User: What surface of the target does this minibinder cover? The target is an acylphosphatase from Candidatus Marinimicrobia.

Target sequence: MTDIRLRLSVQGVVQGVGFRWSTKRAADQLNLTGWVRNESDGSVTAEVEGDPGLIQSFIDELETGNRFAHVTRIDKLPVELVHDSSSFHILH

Starting binder: MPLVRLDIRMKRRSRNEEKMLNAISVLYRSGATARERSERGDKHPRLTGEVTEAQAREVLEILASND

This is the structural model for those sequences.
């Protein structure tokens, strides 16, 4: 499968609970690149690039992998590949 | 070419969701817009977009495939 890149909009109780750290850990473990950022409306935005099957595993981990978070909705939009990303970063 | 509204729901399983990620990315590469949304407690994640008839056929083939 060809690599893809998605912009994810994550809704729920996802700020102030270590969610960005959990997100980076999941991405690093799956060898995915991209970034994650808190938004002013309380949501979290991420971009993630890599193998579609691994991205689906990453999304599953976002929904269940942080005991203090409560994800209620994820919107997934395709975006252009970056190709040059070296790792996964937390942005502020 | 006229655009139609694509609105597909599939049973929530990892294989189906992976196919939906591939499908929206294929649509993006051919110039259409599409997204997938999943909600907590919803057993049928939803793919939506504005596409040509040819693009809709391609998506349906991706979603029906056994790879």
């Amino acid at each position: 499968m060809t690599d893809i890149r998605l912009r994810l909009s994550v809704q729920g109780v996802v700020q102030g609970v270590g969610f960005r750290w959990s997100t980076k850990r999941a991405a690093d473990q799956l060898n995915l690149t991209g970034w994650v950022r808190n938004e002013s409306d309380g949501s979290v935005t991420a971009e993630v690039e890599g193998d579609p099957g691994l991205i689906q595993s990453f999304i599953d981990e976002l929904e269940t992998g942080n005991r203090f978070a409560h994800v209620t909705r994820i919107d997934k939009l395709p975006v252009e590949l970056v190709h040059d990303s070296s790792s996964f970063h937390i942005l502020h | 070419m006229p655009l139609v509204r694509l609105d597909i729901r599939m049973k929530r399983r990892s294989r189906n969701e992976e196919k939906m990620l591939n499908a929206i990315s294929v649509l993006y590469r051919s110039g259409a817009t599409a997204r997938e949304r999943s909600e907590r407690g919803d057993k049928h994640p939803r793919l939506t977009g504005e596409v040509t008839e040819a693009q809709a056929r391609e998506v349906l083939e991706i979603l029906a495939s056994n790879d």

Reply: It covers an exposed strand edge and the neighbouring helix. The binder's second strand pairs with the target's backbone at Ile74 and Lys76, while its first helix lies across the target's Ile4, Leu6, Pro52, Gln56 and Pro78. All structures and shifts in binding here come from computation, not measurement.

User: What does arginine in place of the binder's Glu18 do?

Reply: It comes out far behind the starting design in the prediction. Glu18, on the first helix, rests against the target's Pro52 and Gly53. Arginine keeps those contacts, so lost packing is no explanation. These target residues begin a helix, where a partial positive charge may suit glutamate better.

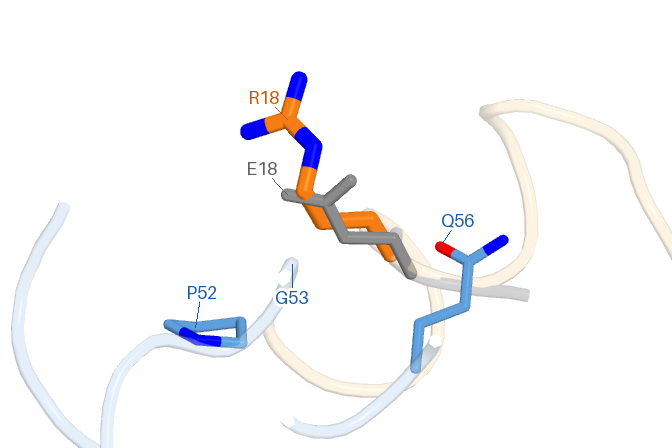
Arginine in place of Glu18 near the target's Pro52, Gly53 and Gln56, with the old side chain gray, the new one orange and target residues blue. Throughout, dashed lines are the polar contacts of just the one model drawn; the description keeps to bonds found in a majority of the models.

User: How about methionine in place of Arg12, with leucine in place of Ile24?

Reply: The pair is predicted to bind more weakly. The binder's loop loses the salt bridge from Arg12 to the target's Glu63. On the helix, isoleucine touches the target's Lys76 and Pro78, but leucine reaches only Pro78. Either change could be responsible.

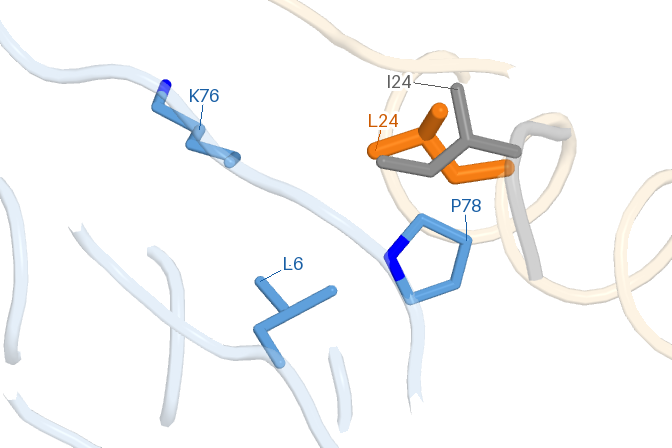
Leucine in place of Ile24, with the target's Leu6, Lys76 and Pro78.

User: And glutamate in place of Asp67?

Reply: The prediction is essentially unchanged. Neither side chain, at the binder's tail end, makes lasting contact with the target. The starting design remains the running best.

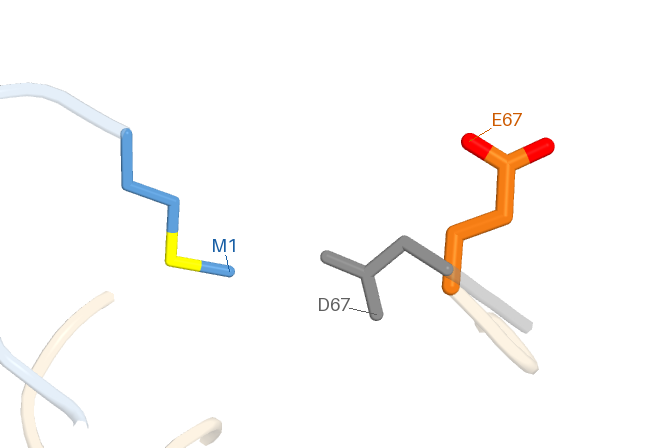
Glutamate in place of Asp67, with the target's Met1.

User: What happens with lysine in place of Glu18 and histidine in place of Arg37?

Reply: Predicted binding is much weaker. Lysine loses touch with the target's Pro52. On the binder's strand, histidine hydrogen-bonds to the target's Arg73, but the salt bridges from Arg37 and Arg35 to the target's Asp75 disappear. This trial cannot separate the two changes.

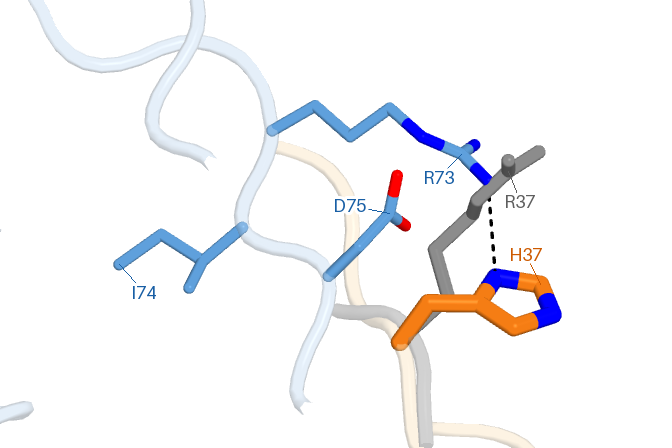
Histidine in place of Arg37, beside the target's Arg73, Ile74 and Asp75.

User: What about threonine in place of Ser25?

Reply: It comes out ahead in the prediction and becomes the running best. Both residues sit on the helix against the target's Ile4, and threonine's extra methyl group may fit that nonpolar neighbour better. The binder's Arg29 also gains a hydrogen bond to the backbone of the target's Asp3, although its Tyr28 loses a hydrogen bond and its Arg35 a salt bridge.

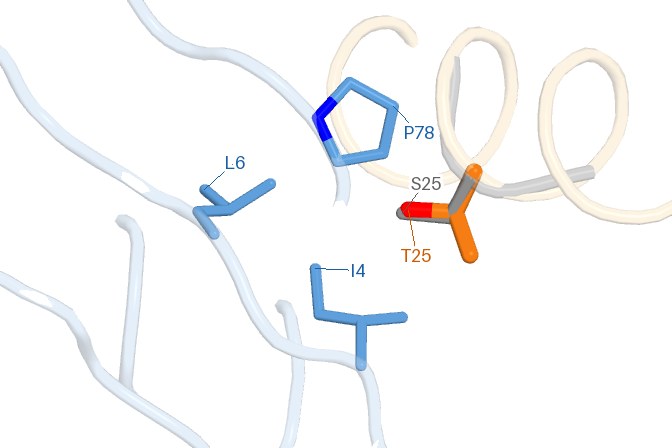
Threonine in place of Ser25, with the target's Ile4, Leu6 and Pro78.

User: With Thr25 kept, how does tyrosine in place of Arg40 fare?

Reply: It falls behind in the prediction. From this loop position, tyrosine still lies against the target's His70 and Thr72 and keeps the backbone pairing with Thr72. Arginine's hydrogen bond to the backbone of the target's Val71 is gone, which may account for the drop.

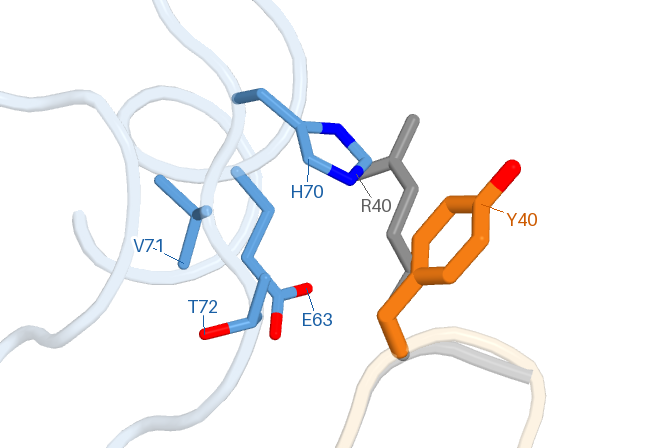
Tyrosine in place of Arg40, near the target's His70, Val71 and Thr72.

User: And threonine in place of Tyr28?

Reply: That comes out far behind in the prediction. Tyrosine reaches from the helix across the target's Pro78, Val79 and Glu80. The variant cannot be placed reliably on the target, so its contacts are unknown, but threonine is probably too short to cover this patch.

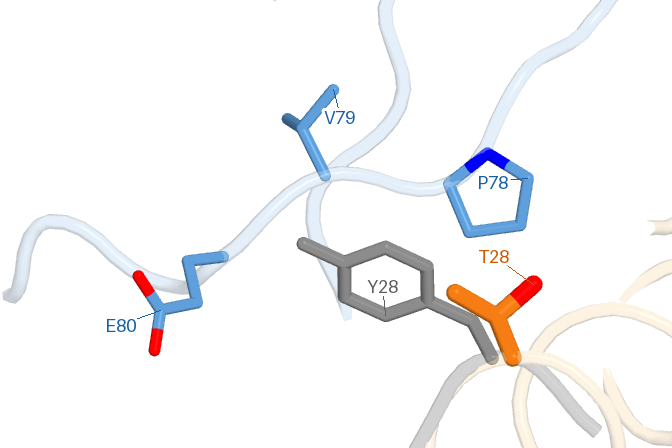
Threonine in place of Tyr28, with the target's Pro78, Val79 and Glu80.

User: What does proline in place of Glu36 do?

Reply: It is predicted to bind far more weakly. This strand position keeps its packing and a backbone hydrogen bond with the target's Lys76 but loses the salt bridge. The binder's Arg37, Ser38 and Arg40 also lose contacts, suggesting that proline's rigid ring disturbs the strand.

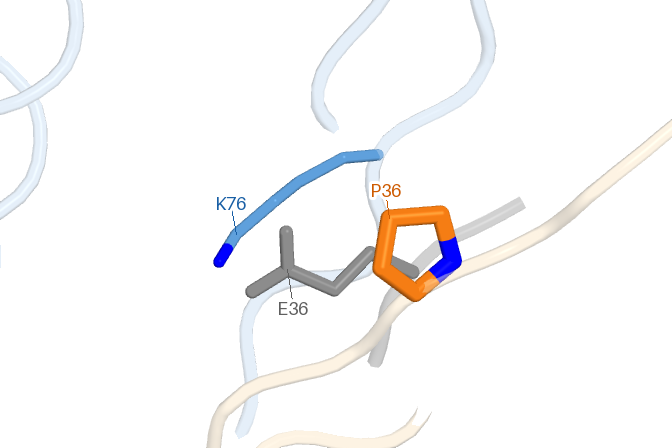
Proline in place of Glu36, beside the target's Lys76.

User: How about tyrosine in place of Glu18?

Reply: The prediction puts it far behind. Tyrosine meets the target's Pro52 and Gly53 just as glutamate does, so the contacts leave this unexplained. Arginine, lysine and tyrosine all remove a negative charge, consistent with a preference for an acid at the start of the target's helix.

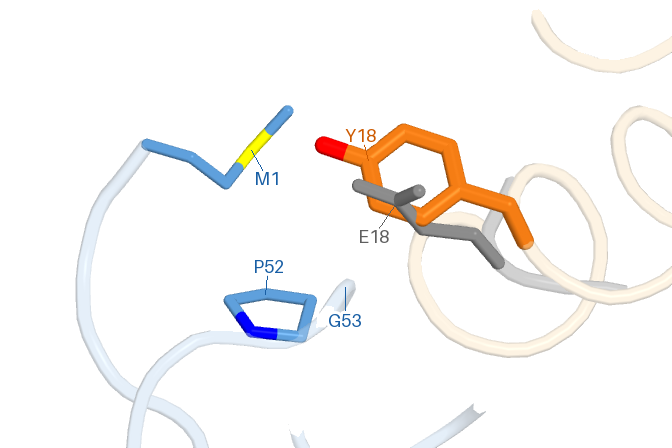
Tyrosine in place of Glu18, with the target's Met1, Pro52 and Gly53.

User: And isoleucine in place of Asn22?

Reply: This design is predicted to bind more tightly. Asparagine, on the helix, touches only the target's Pro52, whereas isoleucine also reaches its Met1, and the binder's Leu21 picks up the target's Ile59. A hydrophobic side chain plausibly suits these nonpolar neighbours. Ile22 joins Thr25 in the running best.

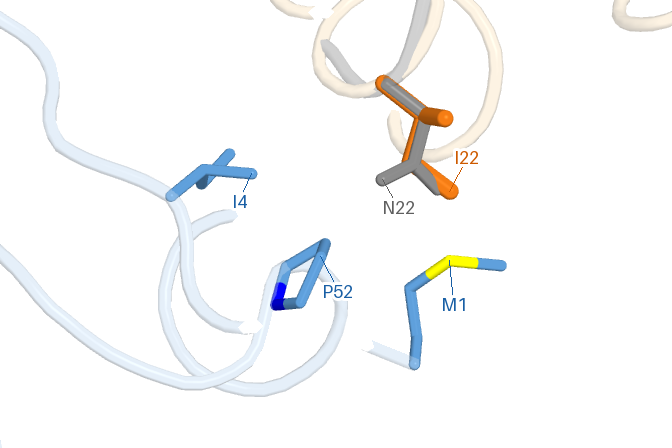
Isoleucine in place of Asn22, with the target's Met1, Ile4 and Pro52.

User: What comes of valine in place of Ser38?

Reply: It comes out about level in the prediction and is not kept. The strand stays paired with the target's Ile74. Serine's hydrogen bond to the target's Lys76 gives way to valine's packing against that isoleucine, perhaps an even trade.

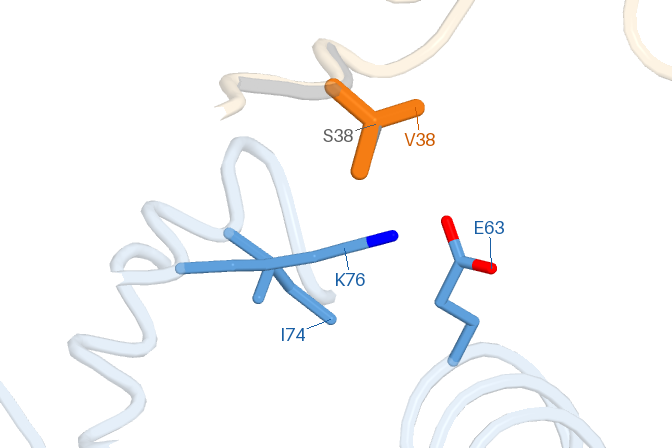
Valine in place of Ser38, near the target's Glu63, Ile74 and Lys76.

User: What about leucine in place of Tyr28?

Reply: Weaker binding is predicted. Leucine still covers the target's Pro78 and Val79 but misses Glu80, and contacts shift elsewhere along the helix. Together with the threonine trial, this suggests that the patch favors a large, flat side chain.

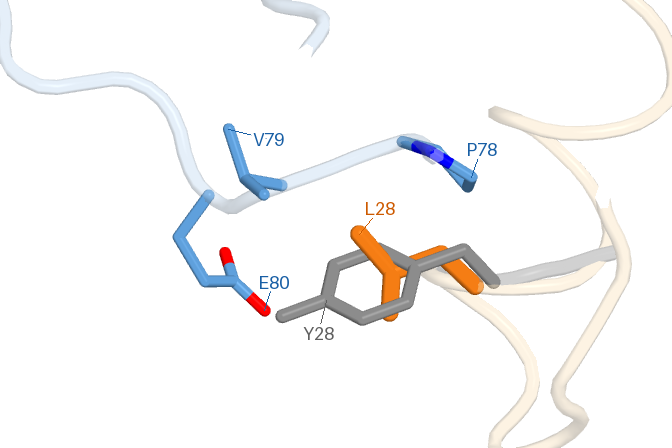
Leucine in place of Tyr28, with the target's Pro78, Val79 and Glu80.

User: And threonine in place of Tyr28 together with phenylalanine in place of Arg29?

Reply: The pair lands far behind in the prediction. No dependable bound structure emerges. The changes remove both the tyrosine ring and the arginine that bonds to the backbone of the target's Asp3. Thr28 alone has a similar effect in the earlier trial, so phenylalanine's part is unclear.

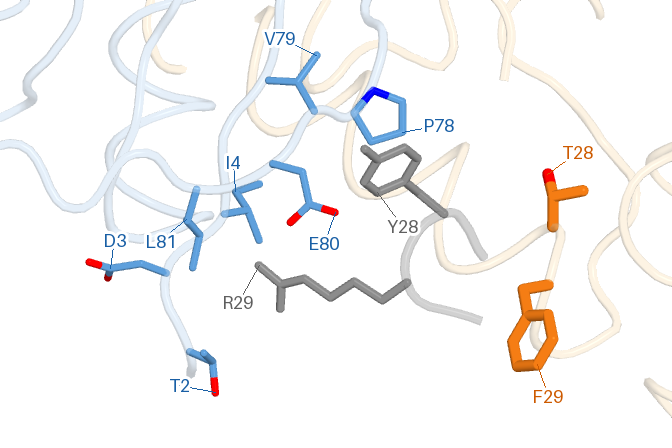
Threonine in place of Tyr28 and phenylalanine in place of Arg29, laid onto the earlier design's pose near the target's Asp3, Pro78, Val79 and Glu80.

User: How does arginine in place of Glu17 do?

Reply: It comes out behind in the prediction. Glutamate, on the helix, hydrogen-bonds to the target's Gln56 but sits near its similarly charged Asp60. Arginine forms salt bridges with the target's Asp60 and Glu63, yet loses that hydrogen bond and approaches the target's positive Lys76. Those costs may outweigh the new bridges.

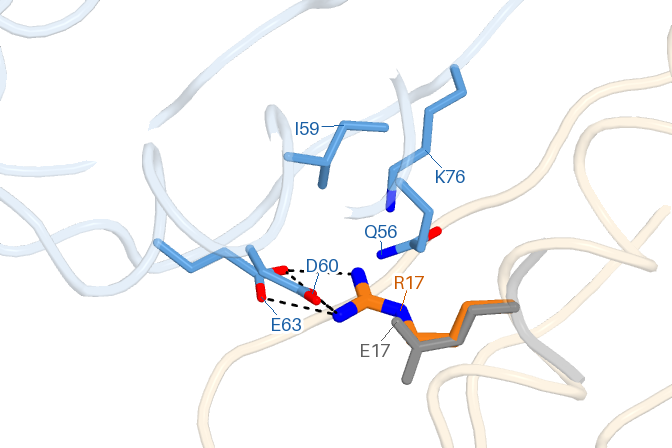
Arginine in place of Glu17, with the target's Gln56, Asp60, Glu63 and Lys76.

User: What about histidine in place of Arg35?

Reply: It is predicted to bind much more weakly. In the running best, this strand arginine forms a salt bridge with the target's Asp75 and lies against its Leu77. The variant's position on the target is uncertain, but histidine, shorter and mostly neutral, probably cannot fill both roles.

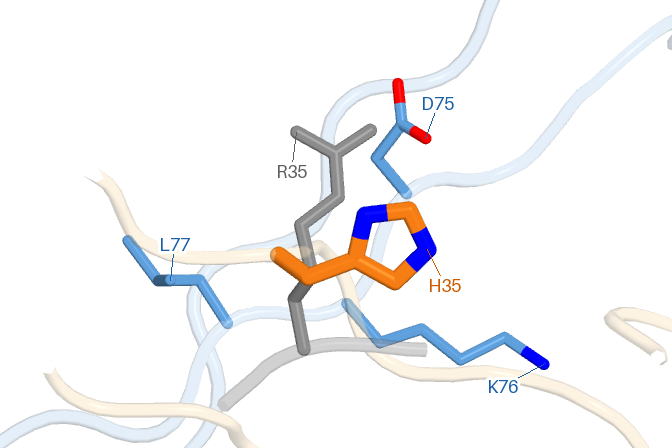
Histidine in place of Arg35, laid onto the earlier design's pose beside the target's Asp75, Lys76 and Leu77.

User: And valine in place of Glu36, with alanine in place of Val59?

Reply: Together they come out ahead in the prediction, and both enter the running best. Valine gives up the salt bridge to the target's Lys76 while keeping the packing and backbone pairing. Unlike proline, valine favors strands, which may help. Position 59, on the binder's second helix, has no stable target contact before or after, but neither change can be credited alone.

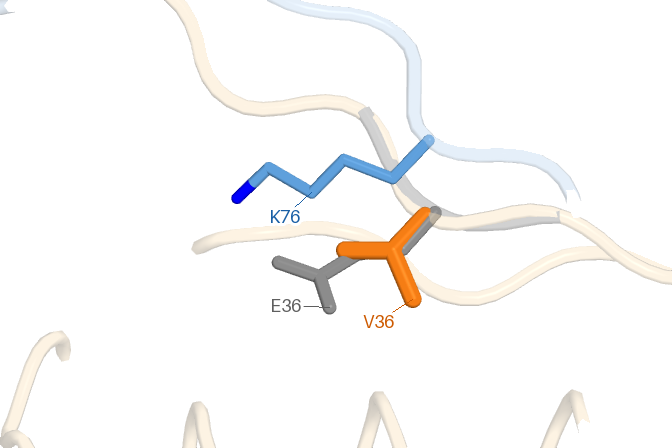
Valine in place of Glu36, beside the target's Lys76.

User: Which design is best overall?

Reply: The one carrying Ile22, Thr25, Val36 and Ala59. It is predicted to bind far more tightly than the starting design, with a confidently modelled interface.

Its sequence: MPLVRLDIRMKRRSRNEEKMLIAITVLYRSGATARVRSERGDKHPRLTGEVTEAQAREALEILASND

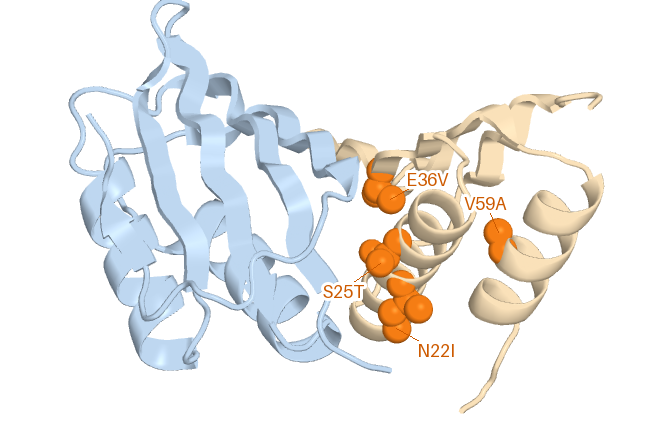
The whole final complex, with the target pale blue, the binder pale orange and side chains that differ from the start as orange spheres.

User: So what does this target want from a binder?

Reply: The predictions favor a strand and loop that pair with the target's backbone at Thr72, Ile74 and Lys76. Along that stretch, they favor arginine at binder position 35, near the target's Asp75, and at 40, reaching the backbone of its Val71. Valine is accommodated at 36, and serine or valine at 38.

On the binder's helix, they favor glutamate at 18, hydrophobic isoleucine at 22 against the target's Met1 and Pro52, threonine at 25 against its Ile4, and a broad tyrosine ring at 28 over its Pro78 to Glu80.

They argue against proline at 36, smaller side chains at 28, basic or aromatic residues at 18, and arginine at 17, despite its added salt bridges. The binder's Arg12, Ile24 and Arg37 also look worth keeping, though that evidence comes only from paired changes.